Fitting an antibody to a nematode glutathione transferase

A surface that mixes charged side chains with nonpolar patches poses a chemical problem: a binder must cover it closely without stranding charges away from water. The site here, formed by helices and a loop of glutathione transferase from Acrobeloides nanus, is such a surface. Every structure and every effect on binding below comes from computation, not measurement.

Target sequence: MILGLAGQDDFESAYLDSIADAQKDFYLEVEPYYCACGYGEGDKEKFHKDLFTPAAKRHLPIIEKMLKQSGYGFYAPGGLSWVDFFMAEQTHTFSGFDPETYKQYPEILKHKERVYNLPQLKDYIKSRKQTPT

Starting antibody Fv: VH: QVQLQESGPGLVEPSGTLSLTCAVSGGSSSYIKYMTWVRQTPGTGLEWIGEIIGEFLELYNPSLKSRVTISVDKSKNQFSLKLSSVIAADTAAYYCARIYLLYDSFDYWGQGTLVTVSS VL: DIQMTQSPSSLSASVGDRVSITCRASQNINKWLNWYQQKPGKAPKLLINAASNLQSGVPSRVSGSGSGTDFTLTISSLQSEDFATYYCQQGYGTTTTFGQGTKVEIK

The two are predicted to dock like this:
């Protein structure tokens, strides 16, 4: 277990898991919409209206509240952790599918931008683009 | 080193539109996605106008929201401000700045440009 | 909106003096407080982010402290280049606000 990324103890690890589970619950409700956007399967417009929009109105305020409870712009209370990367990746995917819904939750979007622009990650990503793989 | 330079008309008539451009040079081309406008009046200090964060998030000062538009032209590395229906109180020095997302500080600023609203 | 109140509005001091400027937030902003220095005719310059993180090139006589609602910028021994106006800024909310500024003048 990597300290700082996995949580500080068993209690914090369970809390981090609960944050990720909130996002997984949202994903499971909207999986047909995800597949329509990502793979072109099914009726995207119907799934947006019937599944995604109502699920986002229920789930995203709860997820935003979890983020705000930290008070420093990351989900993990003990410092940057794996859950921040997971949540940022989920936000990146779904906000790419429906940016207008996610604009209503600016703290969630700012979190994704923070994670994607961490100085160490940004430098790492630049370094990798300059190498063949 | 990133460099920021504001440009645009220095004089705007009341009820007209204030239009400014911030040219961004040096540094990573991704800097254009994390930019803000701030203005300063004599004696009242600094007032945040709005910002762009990432590909599509636009945030505005509620007191200006109905009159302000901020945009990016990535091909020209330019960050723009439009403020419509201007009044004398909009006379200010206008600055563009880059946002450093940790703690939302503004770590690079342009030199500023004075805009006067006058008949 | 989160209101930021600086104190004092101005102060007079001599080279070598220790000065402190306070900034109070209308609600808890954790450490999301940044300090800027501005000289006449120049853009603001970021001195400190996260309440206490000194920016590169800022002299060690400048320091910041505080968390929550009350923050302090301290210059331990004023130099001639420190006579300027200082602003705090909160980055916590979806809207950013600045303090009204504190002018540090030569006595």
């Amino acid at each position: 277990m990597i300290l700082g990324l996995a949580g500080q103890d068993d209690f914090e690890s369970a809390y981090l898991d609960s944050i990720a589970d909130a996002q997984k619950d949202f994903y499971l409700e909207v999986e047909p919409y995800y597949c329509a956007c990502g793979y072109g399967e099914g009726d995207k417009e119907k799934f947006h209206k019937d599944l995604f929009t109502p699920a986002a109105k229920r789930h995203l305020p709860i997820i935003e509240k979890m983020l705000k409870q930290s008070g420093y712009g990351f989900y993990a209370p003990g410092g940057l952790s794996w859950v921040d990367f997971f949540m940022a990746e989920q936000t990146h995917t779904f906000s790419g599918f429906d940016p207008e819904t996610y604009k209503q939750y600016p703290e969630i979007l700012k979190h994704k931008e923070r994670v994607y622009n961490l100085p160490q990650l940004k430098d790492y990503i630049k370094s990798r683009k300059q190498t063949p793989t | 080193q990133v460099q920021l330079q504001e440009s645009g008309p220095g004089l705007v008539e009341p009820s007209g539109t204030l239009s400014l451009t911030c040219a961004v040079s040096g540094g990573s081309s991704s800097y254009i996605k994390y930019m803000t406008w701030v203005r300063q009046t004599p004696g009242t200090g600094l007032e945040w106008i709005g910002e762009i964060i990432g590909e599509f998030l636009e945030l505005y000062n509620p007191s200006l929201k109905s009159r302000v538009t901020i945009s990016v032209d990535k091909s020209k590395n330019q960050f723009s401000l439009k403020l419509s229906s201007v009044i004398a109180a909009d006379t200010a020095a206008y600055y563009c700045a880059r946002i450093y997302l940790l703690y939302d500080s503004f770590d690079y600023w342009g030199q500023g440009t004075l805009v006067t609203v006058s008949s | 909106d989160i209101q930021m109140t600086q104190s004092p509005s101005s102060l007079s001091a001599s080279v070598g003096d220790r000065v402190s400027i306070t900034c109070r937030a209308s609600q808890n902003i954790n450490k999301w407080l940044n300090w800027y220095q501005q000289k006449p005719g120049k853009a603001p310059k970021l001195l400190i982010n996260a309440a206490s993180n000194l920016q590169s090139g800022v002299p060690s006589r400048v320091s910041g402290s505080g968390s929550g609602t009350d923050f302090t910028l301290t210059i331990s021994s004023l130099q001639s280049e420190d006579f300027a106006t200082y602003y705090c800024q909160q980055g916590y909310g979806t809207t950013t606000t600045f303090g009204q500024g504190t002018k540090v003048e030569i006595k």

Numbering runs sequentially along each chain rather than following an antibody convention. Each trial mutates the template, meaning the best design so far, which is initially the starting antibody.

1. Q: How is predicted binding affected by heavy-chain Tyr34Ser + light-chain Asn30Asp? A: Very negatively. In the template, heavy-chain Tyr34 hydrogen-bonds to target Glu113 and Asn117, and light-chain Asn30 to the backbone of target Gly71. Serine is probably too short to replace tyrosine, and aspartate lacks asparagine's hydrogen-bond donor. The variant has no reliable pose, so either loss could be responsible.

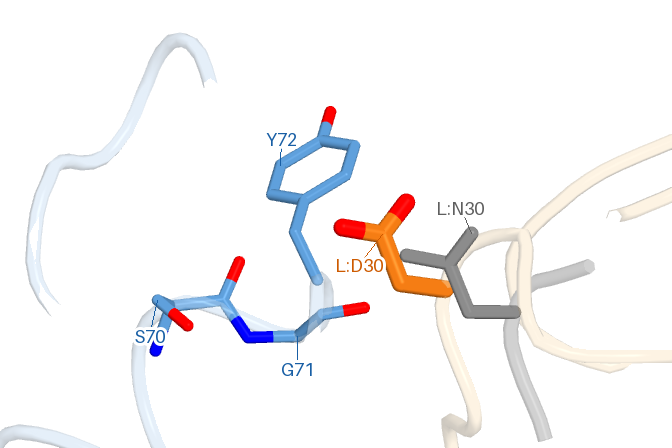
Light-chain Asn30Asp beside target Ser70, Gly71 and Tyr72, with the old side chain gray, the new one orange and target residues blue. Here and below, any dashes link polar atoms that lie close in one sampled model; the text goes by what most predictions agree on, which may be fewer bonds.

2. Q: Does heavy-chain Leu102Asp + Asp104Pro leave predicted binding unchanged? A: No, it falls steeply. Heavy-chain Leu102 rests against target Phe74, and heavy-chain Asp104 forms a salt bridge with target Lys110. The mutations put a charge in place of an oily contact and remove a charge partner, while proline may also distort CDR-H3. These explanations are inferred, since no dependable pose emerges.

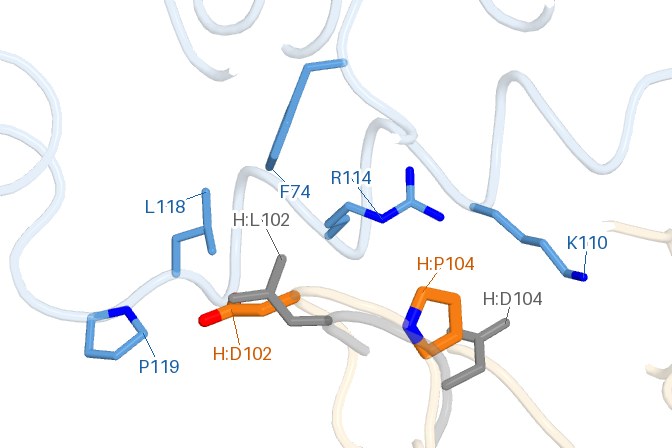
Heavy-chain Leu102Asp + Asp104Pro with target Phe74, Lys110 and Arg114.

3. Q: Is the antibody predicted to bind worse than the template after heavy-chain Phe56Ile + Tyr100Asn? A: No, about the same. Heavy-chain Ile56 keeps the phenylalanine's contacts with target Pro99 and Lys103 and trades Ser95 for Leu109, so a ring seems dispensable. Heavy-chain position 100 has no lasting contact either way. Light-chain Trp32 and Tyr92 lose touch with target Arg114 and Gly71, respectively. The template stays.

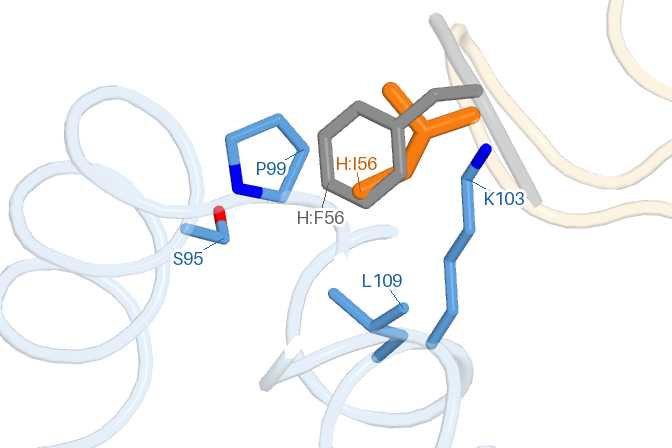
Heavy-chain Phe56Ile with target Ser95, Pro99, Lys103 and Leu109.

4. Q: Is heavy-chain Ser28Gly + Leu59Val a predicted upgrade over the template? A: No, it's a sideways move. Heavy-chain position 28 has no consistent contact before or after. Heavy-chain Leu59 lies against target Pro106, which the shorter valine only grazes, suggesting that this contact contributes little. Neither mutation is kept.

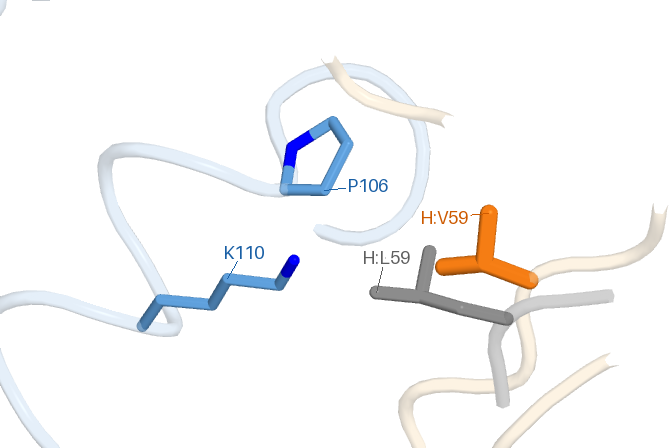
Heavy-chain Leu59Val with target Pro106 and Lys110.

5. Q: How is predicted binding affected by heavy-chain Ile53Phe + Asp104Glu? A: Positively. Heavy-chain Ile53 touches only target Glu113, whereas phenylalanine also reaches Lys110. Heavy-chain Glu104 preserves the salt bridge to that lysine and, being one carbon longer, also lies against it. Closer enclosure of the lysine may outweigh a few contacts lost elsewhere, although neither mutation can be credited alone. Both enter the template.

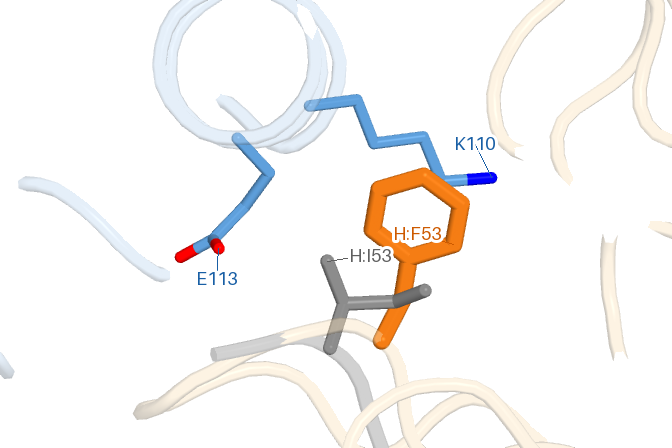
Heavy-chain Ile53Phe with target Lys110 and Glu113.

6. Q: Does heavy-chain Phe56Ile + light-chain Lys31Asn leave predicted binding unchanged? A: No, it goes up. Heavy-chain Ile56 gives up target Ser95 but retains Pro99, Lys103 and Leu109. Light-chain Asn31 brushes target Gly71, where the lysine had no stable contact. Heavy-chain Leu102 gains target Arg114, while heavy-chain Glu104 holds Lys110 by its salt bridge alone. Removing a positive charge near a lysine- and arginine-rich site may help, but the contacts don't settle the cause, and the same isoleucine brought no gain in the different background of trial 3. Both mutations are carried forward.

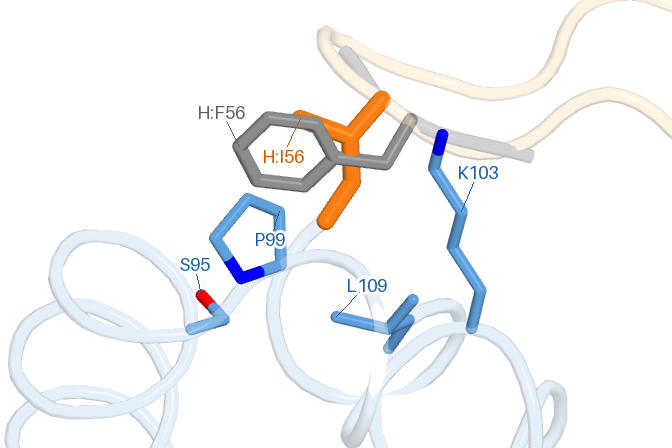
Heavy-chain Phe56Ile with target Ser95, Pro99, Lys103 and Leu109.

7. Q: Is the antibody predicted to bind worse than the template after heavy-chain Phe53Val + Leu101Ile? A: No, about the same. Heavy-chain Val53 still meets target Lys110 and Glu113. Heavy-chain Ile101 keeps target Glu113, Arg114 and Asn117 and adds Lys110, but loses the hydrogen bond from its backbone to Arg114. Heavy-chain Glu104 gains a salt bridge to that arginine, which may compensate. The template is unchanged.

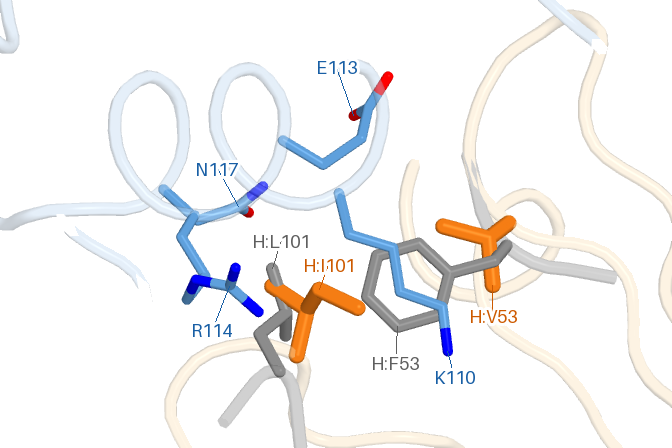
Heavy-chain Phe53Val + Leu101Ile with target Lys110, Glu113, Arg114 and Asn117.

8. Q: Is heavy-chain Leu101Ile + light-chain Gln55Glu a predicted upgrade over the template? A: No, it's a downgrade. Heavy-chain Ile101 again lacks the backbone hydrogen bond to target Arg114, and this time also loses Glu113. Heavy-chain Leu102 slips off the arginine, though heavy-chain Tyr100 picks up target Leu121. Light-chain position 55 makes no lasting contact in either form. Isoleucine's cost may depend on whether neighbors compensate, as they seem to in trial 7.

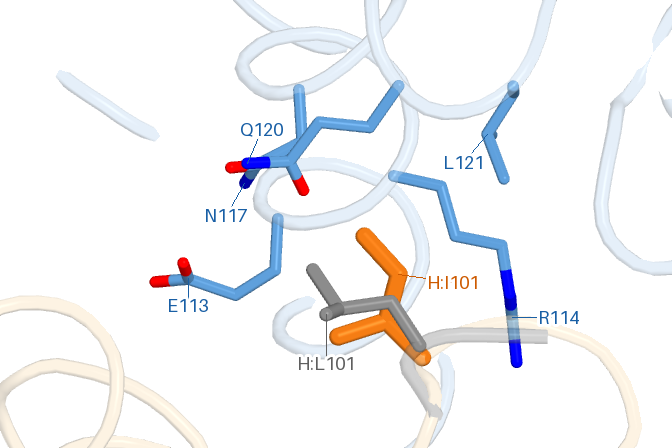
Heavy-chain Leu101Ile with target Glu113, Arg114, Asn117 and Leu121, the old binder laid onto the new pose.

9. Q: How is predicted binding affected by heavy-chain Phe53Tyr + light-chain Trp32Asp? A: Negatively. Heavy-chain Tyr53 retains target Lys110 and Glu113. Light-chain Trp32 covers target Tyr72 and Gly73 and hydrogen-bonds to the Gly71 backbone, and the small, charged aspartate does none of this. Losing that broad ring is the likelier cause, although the backbone hydrogen bond from heavy-chain Leu101 to target Arg114 also disappears.

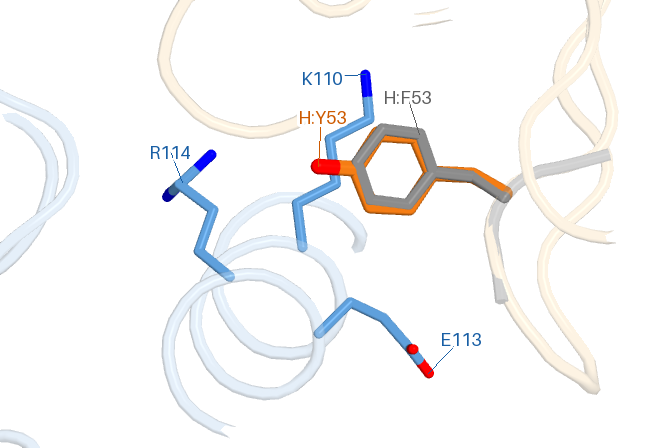
Heavy-chain Phe53Tyr with target Lys110, Glu113 and Arg114.

10. Q: Does heavy-chain Phe53Ile + Leu101Phe leave predicted binding unchanged? A: No, it goes down. Heavy-chain Ile53 keeps target Glu113 but lets go of Lys110. Heavy-chain Phe101 stays on target Arg114 and Asn117, exchanges Glu113 for Leu118, and loses the backbone hydrogen bond. Both mutations thin the coverage around target Lys110 and Glu113, which plausibly explains the decline.

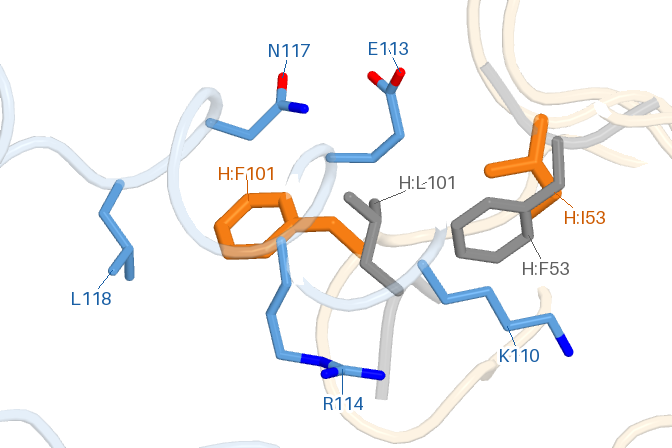
Heavy-chain Phe53Ile + Leu101Phe with target Lys110, Glu113, Arg114, Asn117 and Leu118.

11. Q: Is the antibody predicted to bind worse than the template after heavy-chain Leu57Arg + light-chain Tyr92Phe? A: Yes, much worse. Heavy-chain Leu57 nestles among target Pro106, Leu109 and Lys110, so arginine would bring a positive charge to a nonpolar patch beside a lysine. Light-chain Tyr92, which touches target Lys68, loses only a hydroxyl. The arginine is the stronger suspect, but there is no trustworthy pose to check.

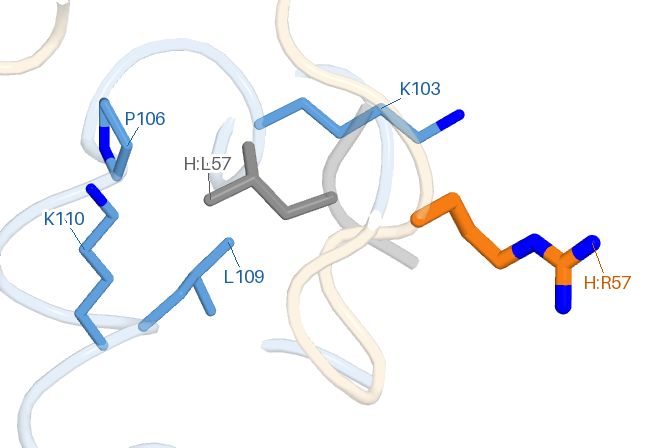
Heavy-chain Leu57Arg with target Lys103, Pro106, Leu109 and Lys110.

12. Q: Is heavy-chain Glu51Arg + light-chain Thr94Ala a predicted upgrade over the template? A: No, it's a large downgrade. The salt bridge from heavy-chain Glu51 to target Lys110 gives way to two positive charges close together. Light-chain position 94 merely skims the target, at Pro106 before and at Glu107 and Lys110 after. Repulsion probably dominates, despite a new salt bridge from heavy-chain Glu104 to target Arg114.

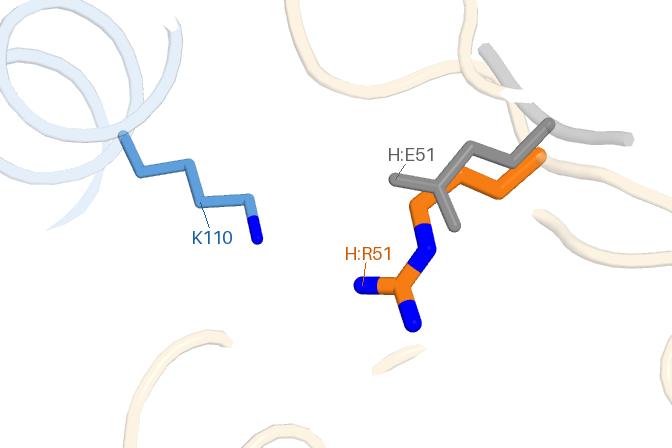
Heavy-chain Glu51Arg with target Lys110.

13. Q: How is predicted binding affected by heavy-chain Tyr34Leu + Gly54Ser? A: Very negatively. Leucine has no hydroxyl to reproduce the hydrogen bonds from heavy-chain Tyr34 to target Glu113 and Asn117, and it holds no contact at all. Heavy-chain Ser54 grazes target Glu113 just as glycine does. Together with trial 1, this suggests that the position needs both reach and a polar tip, though neither trial changes it alone.

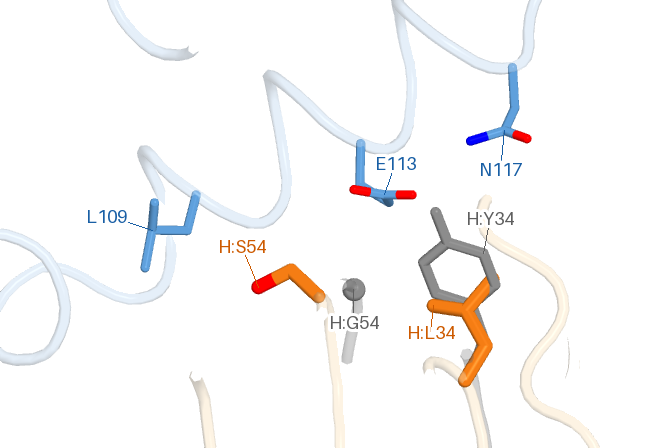
Heavy-chain Tyr34Leu + Gly54Ser with target Leu109, Glu113 and Asn117.

14. Q: Does heavy-chain Phe53Leu + Leu101Arg leave predicted binding unchanged? A: No, it drops sharply. In the template, heavy-chain Phe53 covers target Lys110 and Glu113, and heavy-chain Leu101 sits against Glu113, Arg114 and Asn117. Position 53 stays nonpolar, so the likelier problem is a long, positive side chain beside target Arg114. Without a credible pose, that remains an inference.

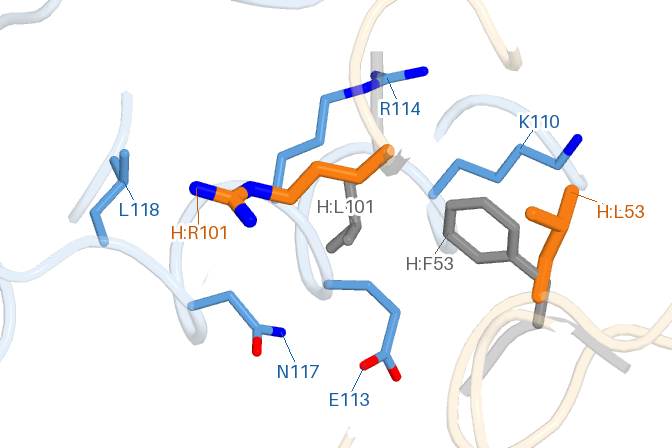
Heavy-chain Phe53Leu + Leu101Arg with target Lys110, Glu113, Arg114, Asn117 and Leu118, the variant laid onto the earlier design's pose.

The best design comes from trial 6 and carries heavy-chain Ile53Phe + Phe56Ile + Asp104Glu and light-chain Lys31Asn. It is predicted to bind far better than the starting antibody, with moderate confidence in the modelled interface.

Final sequences: VH: QVQLQESGPGLVEPSGTLSLTCAVSGGSSSYIKYMTWVRQTPGTGLEWIGEIFGEILELYNPSLKSRVTISVDKSKNQFSLKLSSVIAADTAAYYCARIYLLYESFDYWGQGTLVTVSS VL: DIQMTQSPSSLSASVGDRVSITCRASQNINNWLNWYQQKPGKAPKLLINAASNLQSGVPSRVSGSGSGTDFTLTISSLQSEDFATYYCQQGYGTTTTFGQGTKVEIK

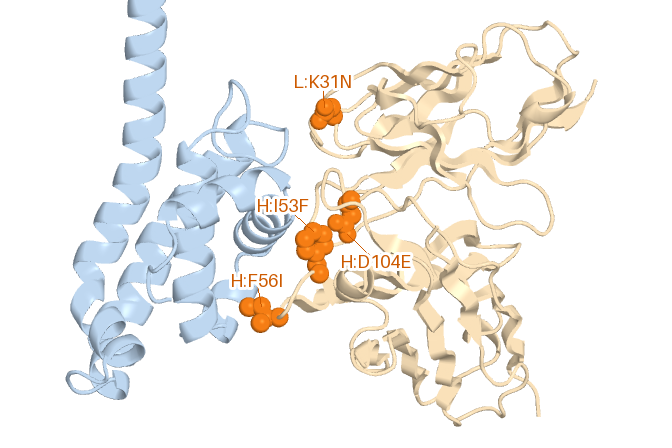
The final complex, target pale blue and binder pale orange, with side chains that differ from the start as orange spheres.

Because the mutations come in pairs, preferences at single positions are tentative. The predictions favor acids at heavy-chain 51 and 104 to pair with target Lys110, and tyrosine at heavy-chain 34 to hydrogen-bond with target Glu113 and Asn117. Around these, they favor nonpolar side chains on the heavy chain: phenylalanine at 53 (or valine, alongside Ile101) over target Lys110 and Glu113, isoleucine at 56 and leucine at 57 on the patch spanning target Pro99, Pro106 and Leu109, and leucines at 101 and 102 against target Arg114 and Phe74. On the light chain, they favor tryptophan at 32 over the target's Gly71 to Gly73 loop. They disfavor positive charge near target Lys110 or Arg114, charged replacements for nonpolar contacts, and the loss of either anchoring aromatic, heavy-chain Tyr34 or light-chain Trp32.